The target was a nuclear transport factor 2 family protein from Mycobacteriales, possibly a single domain of it. The site lay across several β-strands and their adjoining loops, where aromatic and charged side chains sat close together.

Target sequence: MTLDLRHIASMFYDAVAGGDVPALREVVSSSFAEDAWLRRPESLPGGGVCDGRDHILAFMEKAVGKVPLVVRAIDVNGAGTEAYAHIEITLGETSTSALEWWSYAGGQVVSVKAFYWDTAAMVGAG

Starting nanobody: EVQLVESGGGLVRAGGSLRLSCAASLRTLSDSEYFMGWFRQDPGKEREFVAAISWSGGFTSYPDSVKGRFTISKDNARNAVYLQMNNLKPEDTAVYYCAVITESTRTGDELVYWGQGTQVTVSS

In silico complex, binder last:
Amino acid sequence: MTLDLRHIASMFYDAVAGGDVPALREVVSSSFAEDAWLRRPESLPGGGVCDGRDHILAFMEKAVGKVPLVVRAIDVNGAGTEAYAHIEITLGETSTSALEWWSYAGGQVVSVKAFYWDTAAMVGAG
Amino acid sequence: EVQLVESGGGLVRAGGSLRLSCAASLRTLSDSEYFMGWFRQDPGKEREFVAAISWSGGFTSYPDSVKGRFTISKDNARNAVYLQMNNLKPEDTAVYYCAVITESTRTGDELVYWGQGTQVTVSS
Repeated sequence: MTLDLRHIASMFYDAVAGGDVPALREVVSSSFAEDAWLRRPESLPGGGVCDGRDHILAFMEKAVGKVPLVVRAIDVNGAGTEAYAHIEITLGETSTSALEWWSYAGGQVVSVKAFYWDTAAMVGAG
Repeated sequence: EVQLVESGGGLVRAGGSLRLSCAASLRTLSDSEYFMGWFRQDPGKEREFVAAISWSGGFTSYPDSVKGRFTISKDNARNAVYLQMNNLKPEDTAVYYCAVITESTRTGDELVYWGQGTQVTVSS
């Protein structure tokens, strides 16, 4: 069955925040395109591009339950092809807002691109 | 490459309204989705996300602190975004920055462009 983008993103973030590896694996395996990609800023630990669903899953399984995450909003466009997630994350003792842009086509997530608005504060530079 | 010019800031009493404008020069952003947005910052504090809008989709996002009071909009013909701020509170006092987030067409890395900021002051 094909889930819509709002449900996919919600399940993804719930799994990450709750430390639920089986749920994360199910969402990624069933709803992400094989050639999907995930991007985080290069300046962050583990930053750059995860190219392909298998790489996304491997990276995210390491992060599940280790990074405090609060979802403030998930908004999906009228066509159900893009979602914009406003989250707050904590790395060490520093928290920041981030926007994650989801793209969806052909019944699958195609990409997730993370925008951290103040990465300098996250790495301790002023 | 990208130039951002903010306007519309000023002094207003609590409960009042202001409309901020930001005009952008977007010569290198033709093929990918990108976002324009507003941030604000008090002296000595971290920059706070206020609003974002997608260029092509009209998709908008706001934090709870301003949702229902602030509205971001765009004018594609003028390459501009606006922030309508209603029911202003003293807590909204800050320098407001326009921003564009996109990616490099060569590397795919995140690129962030910031304006110089415009002061908004809300008096009791």

All structures and binding outcomes described here are computational predictions, not measured results. Numbering is sequential along each chain, with no antibody scheme applied.

At the start, the binder's F35 (CDR1) lay against target Y84, W101 and F115, and its F59 (CDR2) against target D75, V76, N77 and Y84. In CDR3, I101 met target F115 and W117, while E103 formed salt bridges with target R39 and K113.

## Mutant 1: Y34F, S54P, I101A

The model suggested that Y34F, S54P and I101A left affinity lower than before. The mutant could not be placed reliably. Binder Y34 (CDR1) and S54 (CDR2) had made no lasting contact, whereas I101 had leaned on target F115 and W117. Alanine offered those rings less surface, but no change was isolated. The starting design stayed.

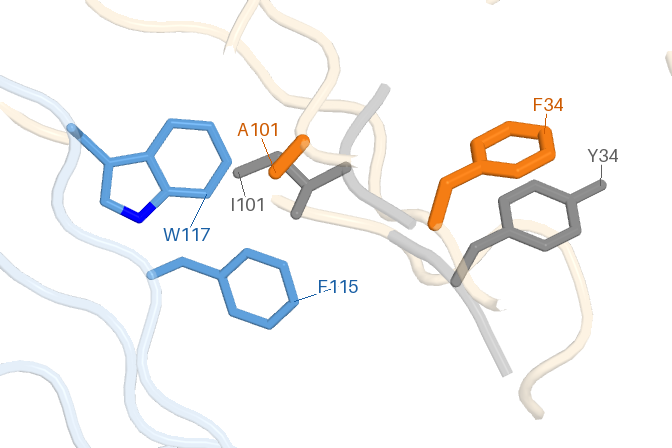
I101A and Y34F with target F115 and W117; old side chains are gray, new ones orange and target residues blue. Here and below, any dashes link polar atoms that lie close in one sampled model; the description keeps to bonds found in a majority of the models.

## Mutant 2: F35D, A52Y, F59Y

What F35D, A52Y and F59Y did was reduce predicted binding. No dependable pose emerged, and they were dropped. Aspartate put a charge where binder F35 had met aromatic rings, a plausible mismatch. The tyrosines added bulk at the previously uninvolved A52 and a hydroxyl at F59, both in CDR2, and may also have contributed.

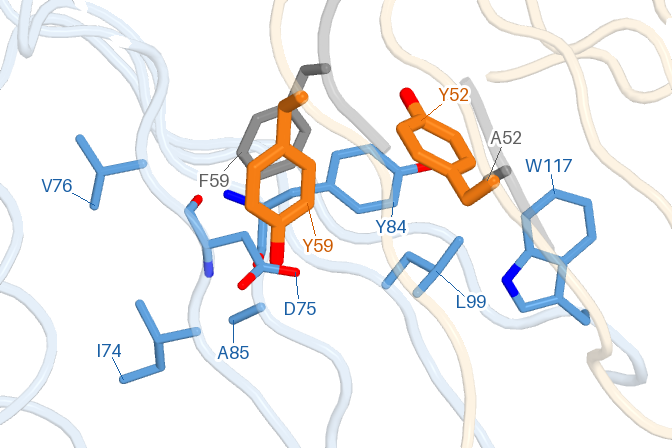
F59Y and A52Y, laid onto the earlier pose, with target D75, V76, Y84 and W117.

## Mutant 3: E33S, F59W, D109W

Under E33S, F59W and D109W, predicted binding went down. Binder E33 (CDR1) had rested on target W101, and D109 (CDR3) had sat near the like charge of target E42. Removing that repulsion might have helped, but with a larger ring at binder position 59 and a shorter residue at 33, the pose was uncertain. None was kept.

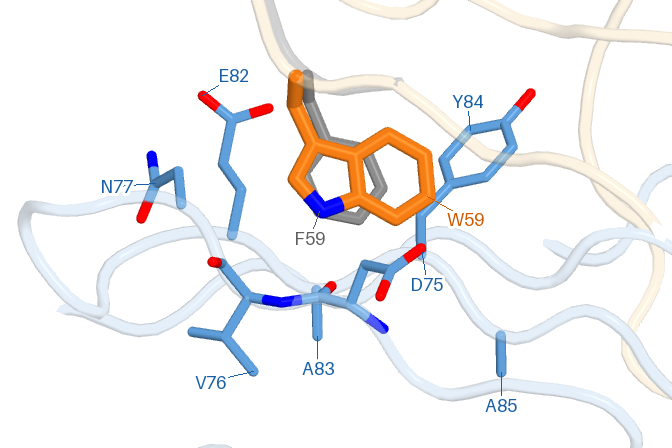
F59W, laid onto the earlier pose, with target D75, V76, N77 and Y84.

## Mutant 4: E33K

With E33K in place, the modelled target was engaged worse than by the running best. Binder E33 had touched target W101, and the lysine mutant found no trustworthy pose. A positive charge probably suited a surface bearing target K113 poorly, so glutamate remained.

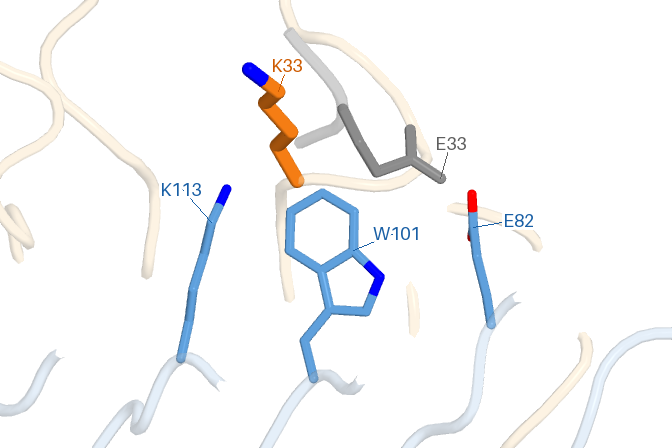
E33K with target E82, W101 and K113.

## Mutant 5: Y34F, T60H, E110D

Y34F, T60H and E110D were tried; binding rose, per the model. In CDR3, binder D110 kept the glutamate's packing on target P41 and F115 and added a hydrogen bond to the backbone of target Y116, perhaps because the shorter chain placed its carboxylate better. Binder F34 and H60 (CDR2) made no steady contact.

The pose also shifted: binder E33 gained a hydrogen bond to target Y84, while binder F35 left target W101. The credit could not be divided, and all three changes entered the running best.

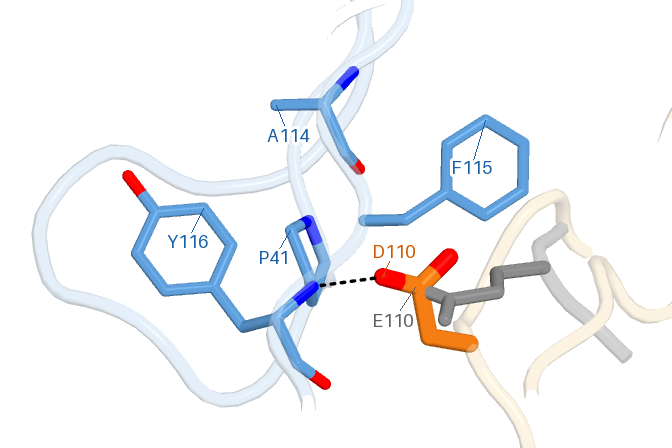
E110D with target P41, F115 and Y116.

## Mutant 6: I101A, E103N, D110E

The model suggested that I101A, E103N and D110E lowered affinity. Binder A101 lost the isoleucine's contact with target Y116. Binder N103 traded salt bridges to target R39 and K113 for a hydrogen bond to K113. Binder E110 picked up a salt bridge to R39 but lacked the bond to the Y116 backbone. The new pairing apparently did not repay these losses, and the set was discarded.

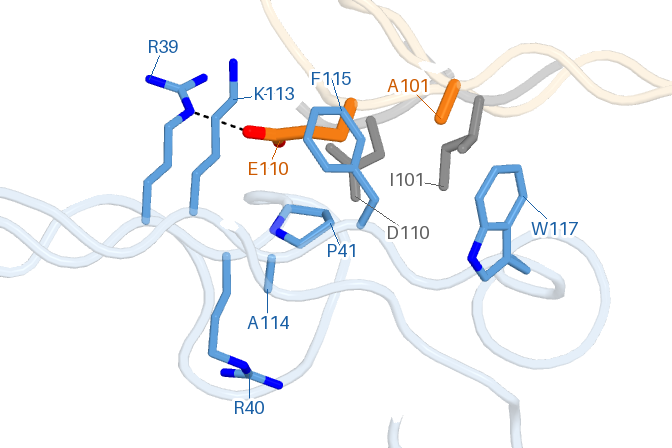
D110E and I101A with target R39, P41, K113, F115 and W117.

## Mutant 7: I101A

What I101A did alone was reduce predicted binding. Isoleucine had spanned target F115, Y116 and W117; alanine reached only W117. Binder D110 also lost its hold on target F115 and the Y116 backbone. In this setting the larger side chain seemed to steady the loop, and it stayed.

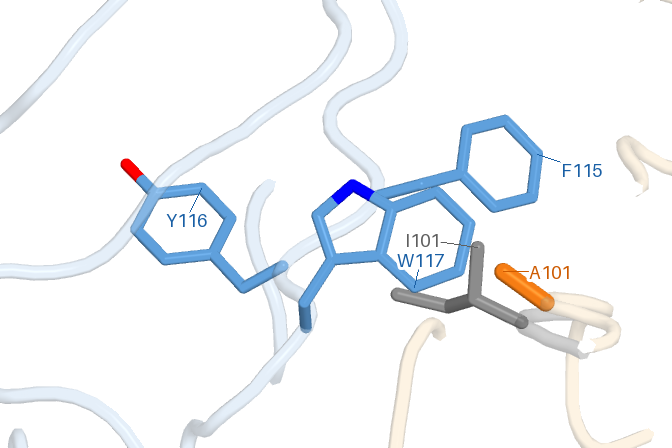
I101A with target F115, Y116 and W117.

## Mutant 8: S54P, I101A, V112P

Under S54P, I101A and V112P, predicted binding went up sharply. Binder P54 kept the contact serine had by then made with target Y84 and added target W101. In CDR3, binder P112 met target D118, where valine had met W117, and binder A101 touched target F115 and W117. The pose moved, and binder E33 exchanged its bond to target Y84 for salt bridges with R39 and K113, while binder E103 lost its bridge to K113.

Proline restricts the backbone, so the loops may have been held in a shape that accommodated alanine. V112P was new to the run, but its effect was not isolated. This mutant became the running best.

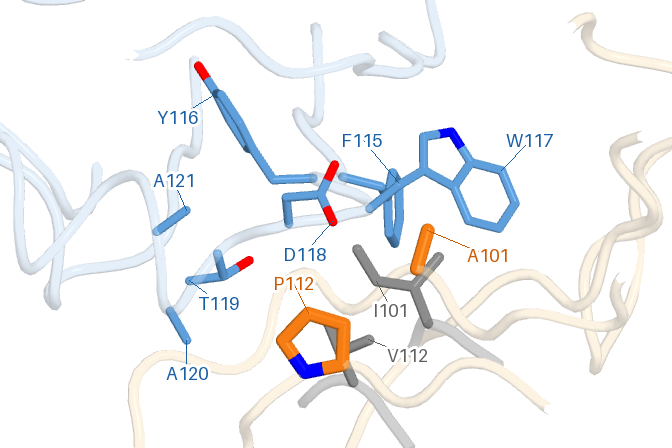
I101A and V112P with target F115, Y116, W117 and D118.

## Mutant 9: E33D, F34Y, F59I

With E33D, F34Y and F59I in place, the modelled target was engaged far worse than by the running best. No credible pose remained. Binder F59 had covered target D75 to N77 and E82 to Y84, a broad patch probably better served by a flat ring than by isoleucine. Aspartate may also have fallen short of E33's partners, target R39 and K113. Binder F34 had only grazed target F115. All three changes were dropped.

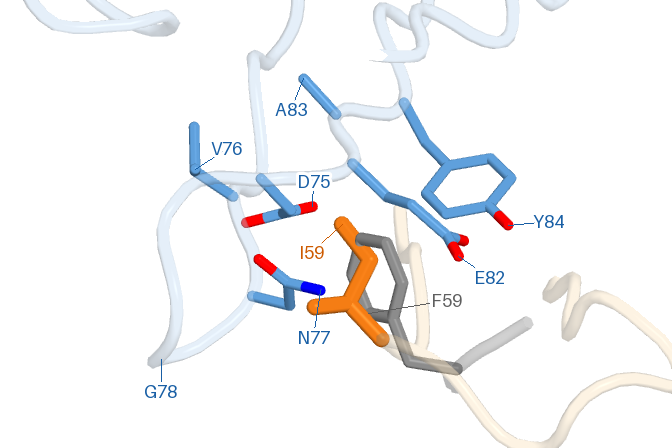
F59I with target D75, V76, N77, E82, A83 and Y84.

## Mutant 10: E103N

E103N was tried alone; binding rose, per the model. Binder N103 gave up the glutamate's salt bridge to target R39 but hydrogen-bonded to that residue and to the backbone at R39 and A114, still packing on R39 and F115. An amide both donates and accepts hydrogen bonds, which likely suited these backbone groups. They had not been its partners in mutant 6, before the pose moved. Although binder P54 lost target Y84, this mutant became the running best.

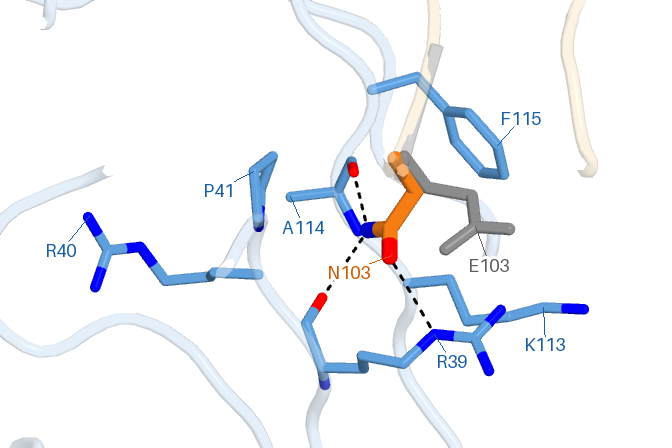
E103N with target R39, K113, A114 and F115.

## Mutant 11: L111K

The model suggested that L111K left affinity much lower than before. Binder L111 (CDR3) had merely brushed target A120, and lysine made no lasting contact, so local packing did not explain the drop. Elsewhere, the salt bridges from framework E46 and R47 to target R72 and D118 vanished, and E46 neared the like charge of target E88. Leucine, which may have supported the binder's seating indirectly, was retained.

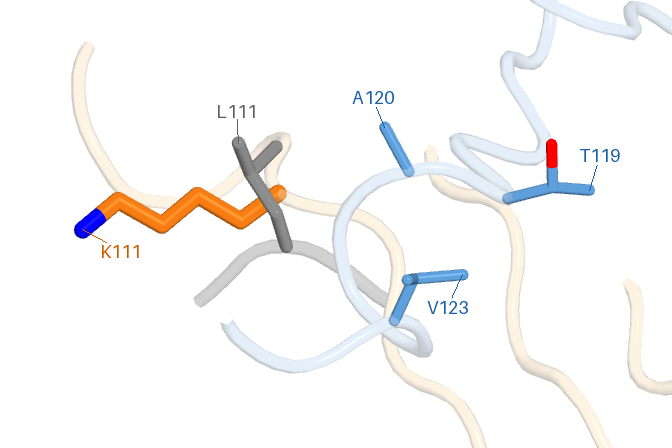
L111K with target T119, A120 and V123.

## Mutant 12: F35H, F59M, S104H

What F35H, F59M and S104H did was cut predicted binding steeply. The mutant had no reliable pose and was set aside. Binder F35 had nestled among target Y84, L99, W101 and F115, where histidine was probably too polar. Methionine removed the broad ring at binder position 59, while binder S104 (CDR3) had scarcely reached target P41. Their separate costs were unknown.

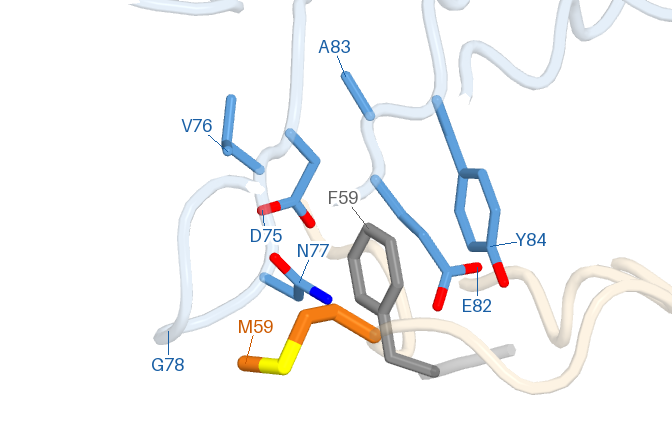
F59M, laid onto the earlier pose, with target D75, V76, N77 and Y84.

## Mutant 13: G58T

Under G58T, predicted binding went down sharply. Binder G58 (CDR2) had skimmed target E82, Y84 and W101; threonine made no steady contact. The neighboring F59 lost target E82, and the framework salt bridges to target R72 and D118 broke. Glycine may have allowed a backbone turn that a branched residue resisted, and it was kept.

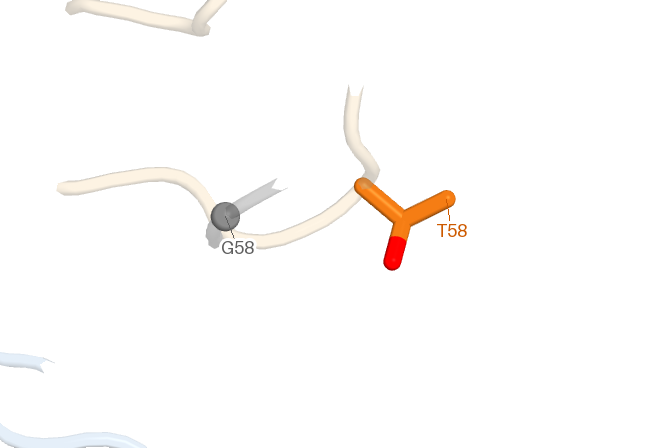
G58T, with the old binder laid onto the new pose and no target residue close enough to be drawn.

## Mutant 14: F34D, F59L, P112L

With F34D, F59L and P112L in place, the modelled target was engaged much less well than by the running best. The pose shifted, and binder L59 retained only target N77 from the phenylalanine's wide footprint. Binder D34 grazed target W101 instead of F115, and binder E33 lost its packing on target K113 and F115. Binder L112 packed on target F115 and W117 more than proline had, apparently without compensating. None was carried forward.

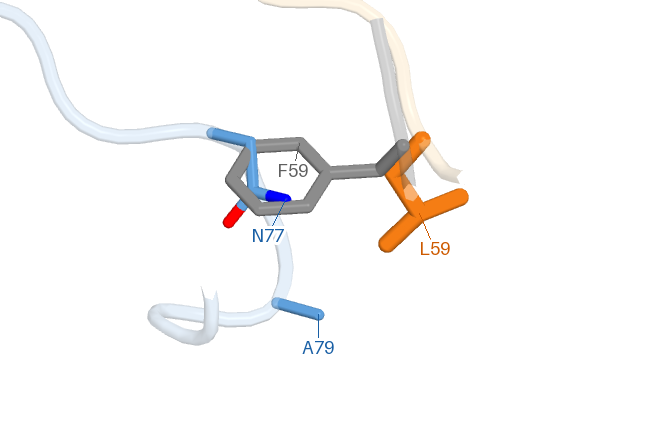
F59L with target N77 and A79, the old binder laid onto the new pose.

## Mutant 15: A101I, T102M, N103L

A101I, T102M and N103L were tried; binding dropped heavily, per the model. Binder I101 touched the same target rings as alanine, F115 and W117. Binder M102 lost the threonine's backbone-to-backbone hydrogen bond with target Y116. Binder L103 packed on target R39, R40, K113 and F115 but could not supply the amide's hydrogen bonds. Extra nonpolar surface seemed a poor exchange for that network, and the running best stood.

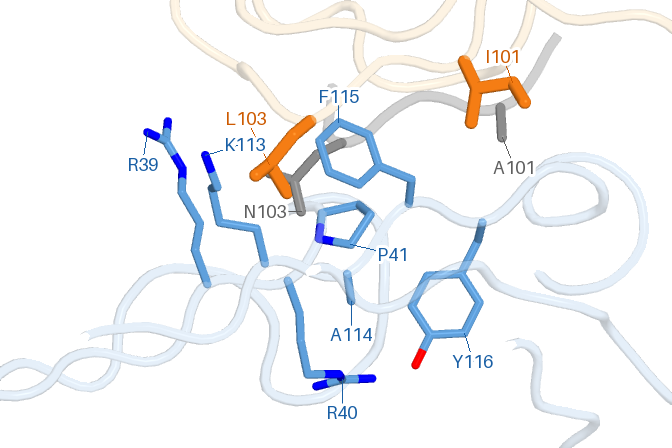
N103L and A101I with target R39, K113, A114, F115 and Y116.

## Mutant 16: F35W

The model suggested that F35W left affinity far lower than before. Binder F35 had fitted among target Y84, L99, W101 and F115, but tryptophan yielded no convincing pose. Its larger ring system was probably too bulky for that space, and phenylalanine stayed.

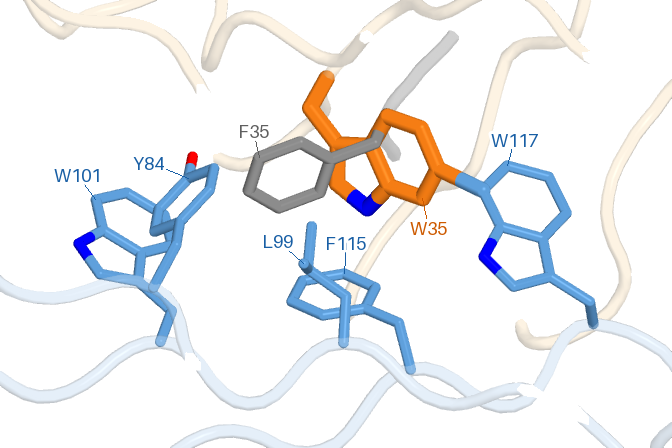
F35W with target Y84, L99, W101, F115 and W117.

## What the target wanted

The overall best was mutant 10, carrying Y34F, S54P, T60H, I101A, E103N, E110D and V112P. It had a confidently modelled interface and was predicted to bind far better than the starting design.

Final nanobody: EVQLVESGGGLVRAGGSLRLSCAASLRTLSDSEFFMGWFRQDPGKEREFVAAIPWSGGFHSYPDSVKGRFTISKDNARNAVYLQMNNLKPEDTAVYYCAVATNSTRTGDDLPYWGQGTQVTVSS

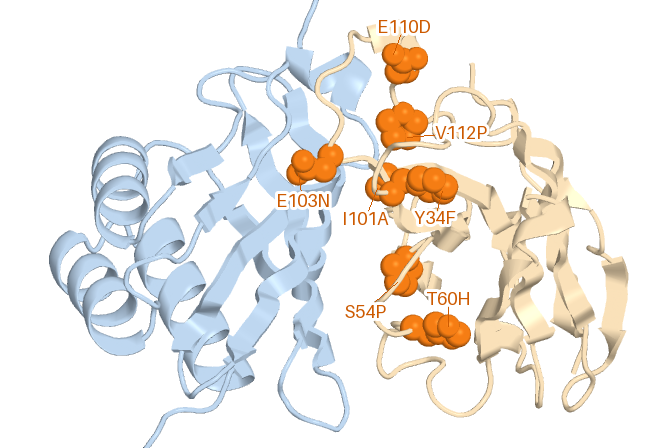
The final complex, with the target pale blue, the binder pale orange and side chains that differ from the start as orange spheres.

The predictions favored phenylalanine at binder position 35, among target Y84, L99, W101 and F115, and at 59, across target D75 to N77 and E82 to Y84. Every mutant that replaced either fared worse, though only F35W was tested alone.

Around these rings they favored specific polar partners: binder E33 for target K113, binder N103 for target R39 and the nearby backbone, and the main chain of binder T102 for target Y116. Framework E46 and R47 paired with target R72 and D118, and those bridges were missing in several much weaker predictions.

Loop shape also appeared to matter. The model preferred binder G58 and L111 despite their slight contacts, and favored A101 only in company with P54 and P112. The changes to avoid, on these predictions, were lysine at binder position 33 or 111, threonine at 58, tryptophan at 35, and probably any trade of CDR3's hydrogen bonds for nonpolar bulk.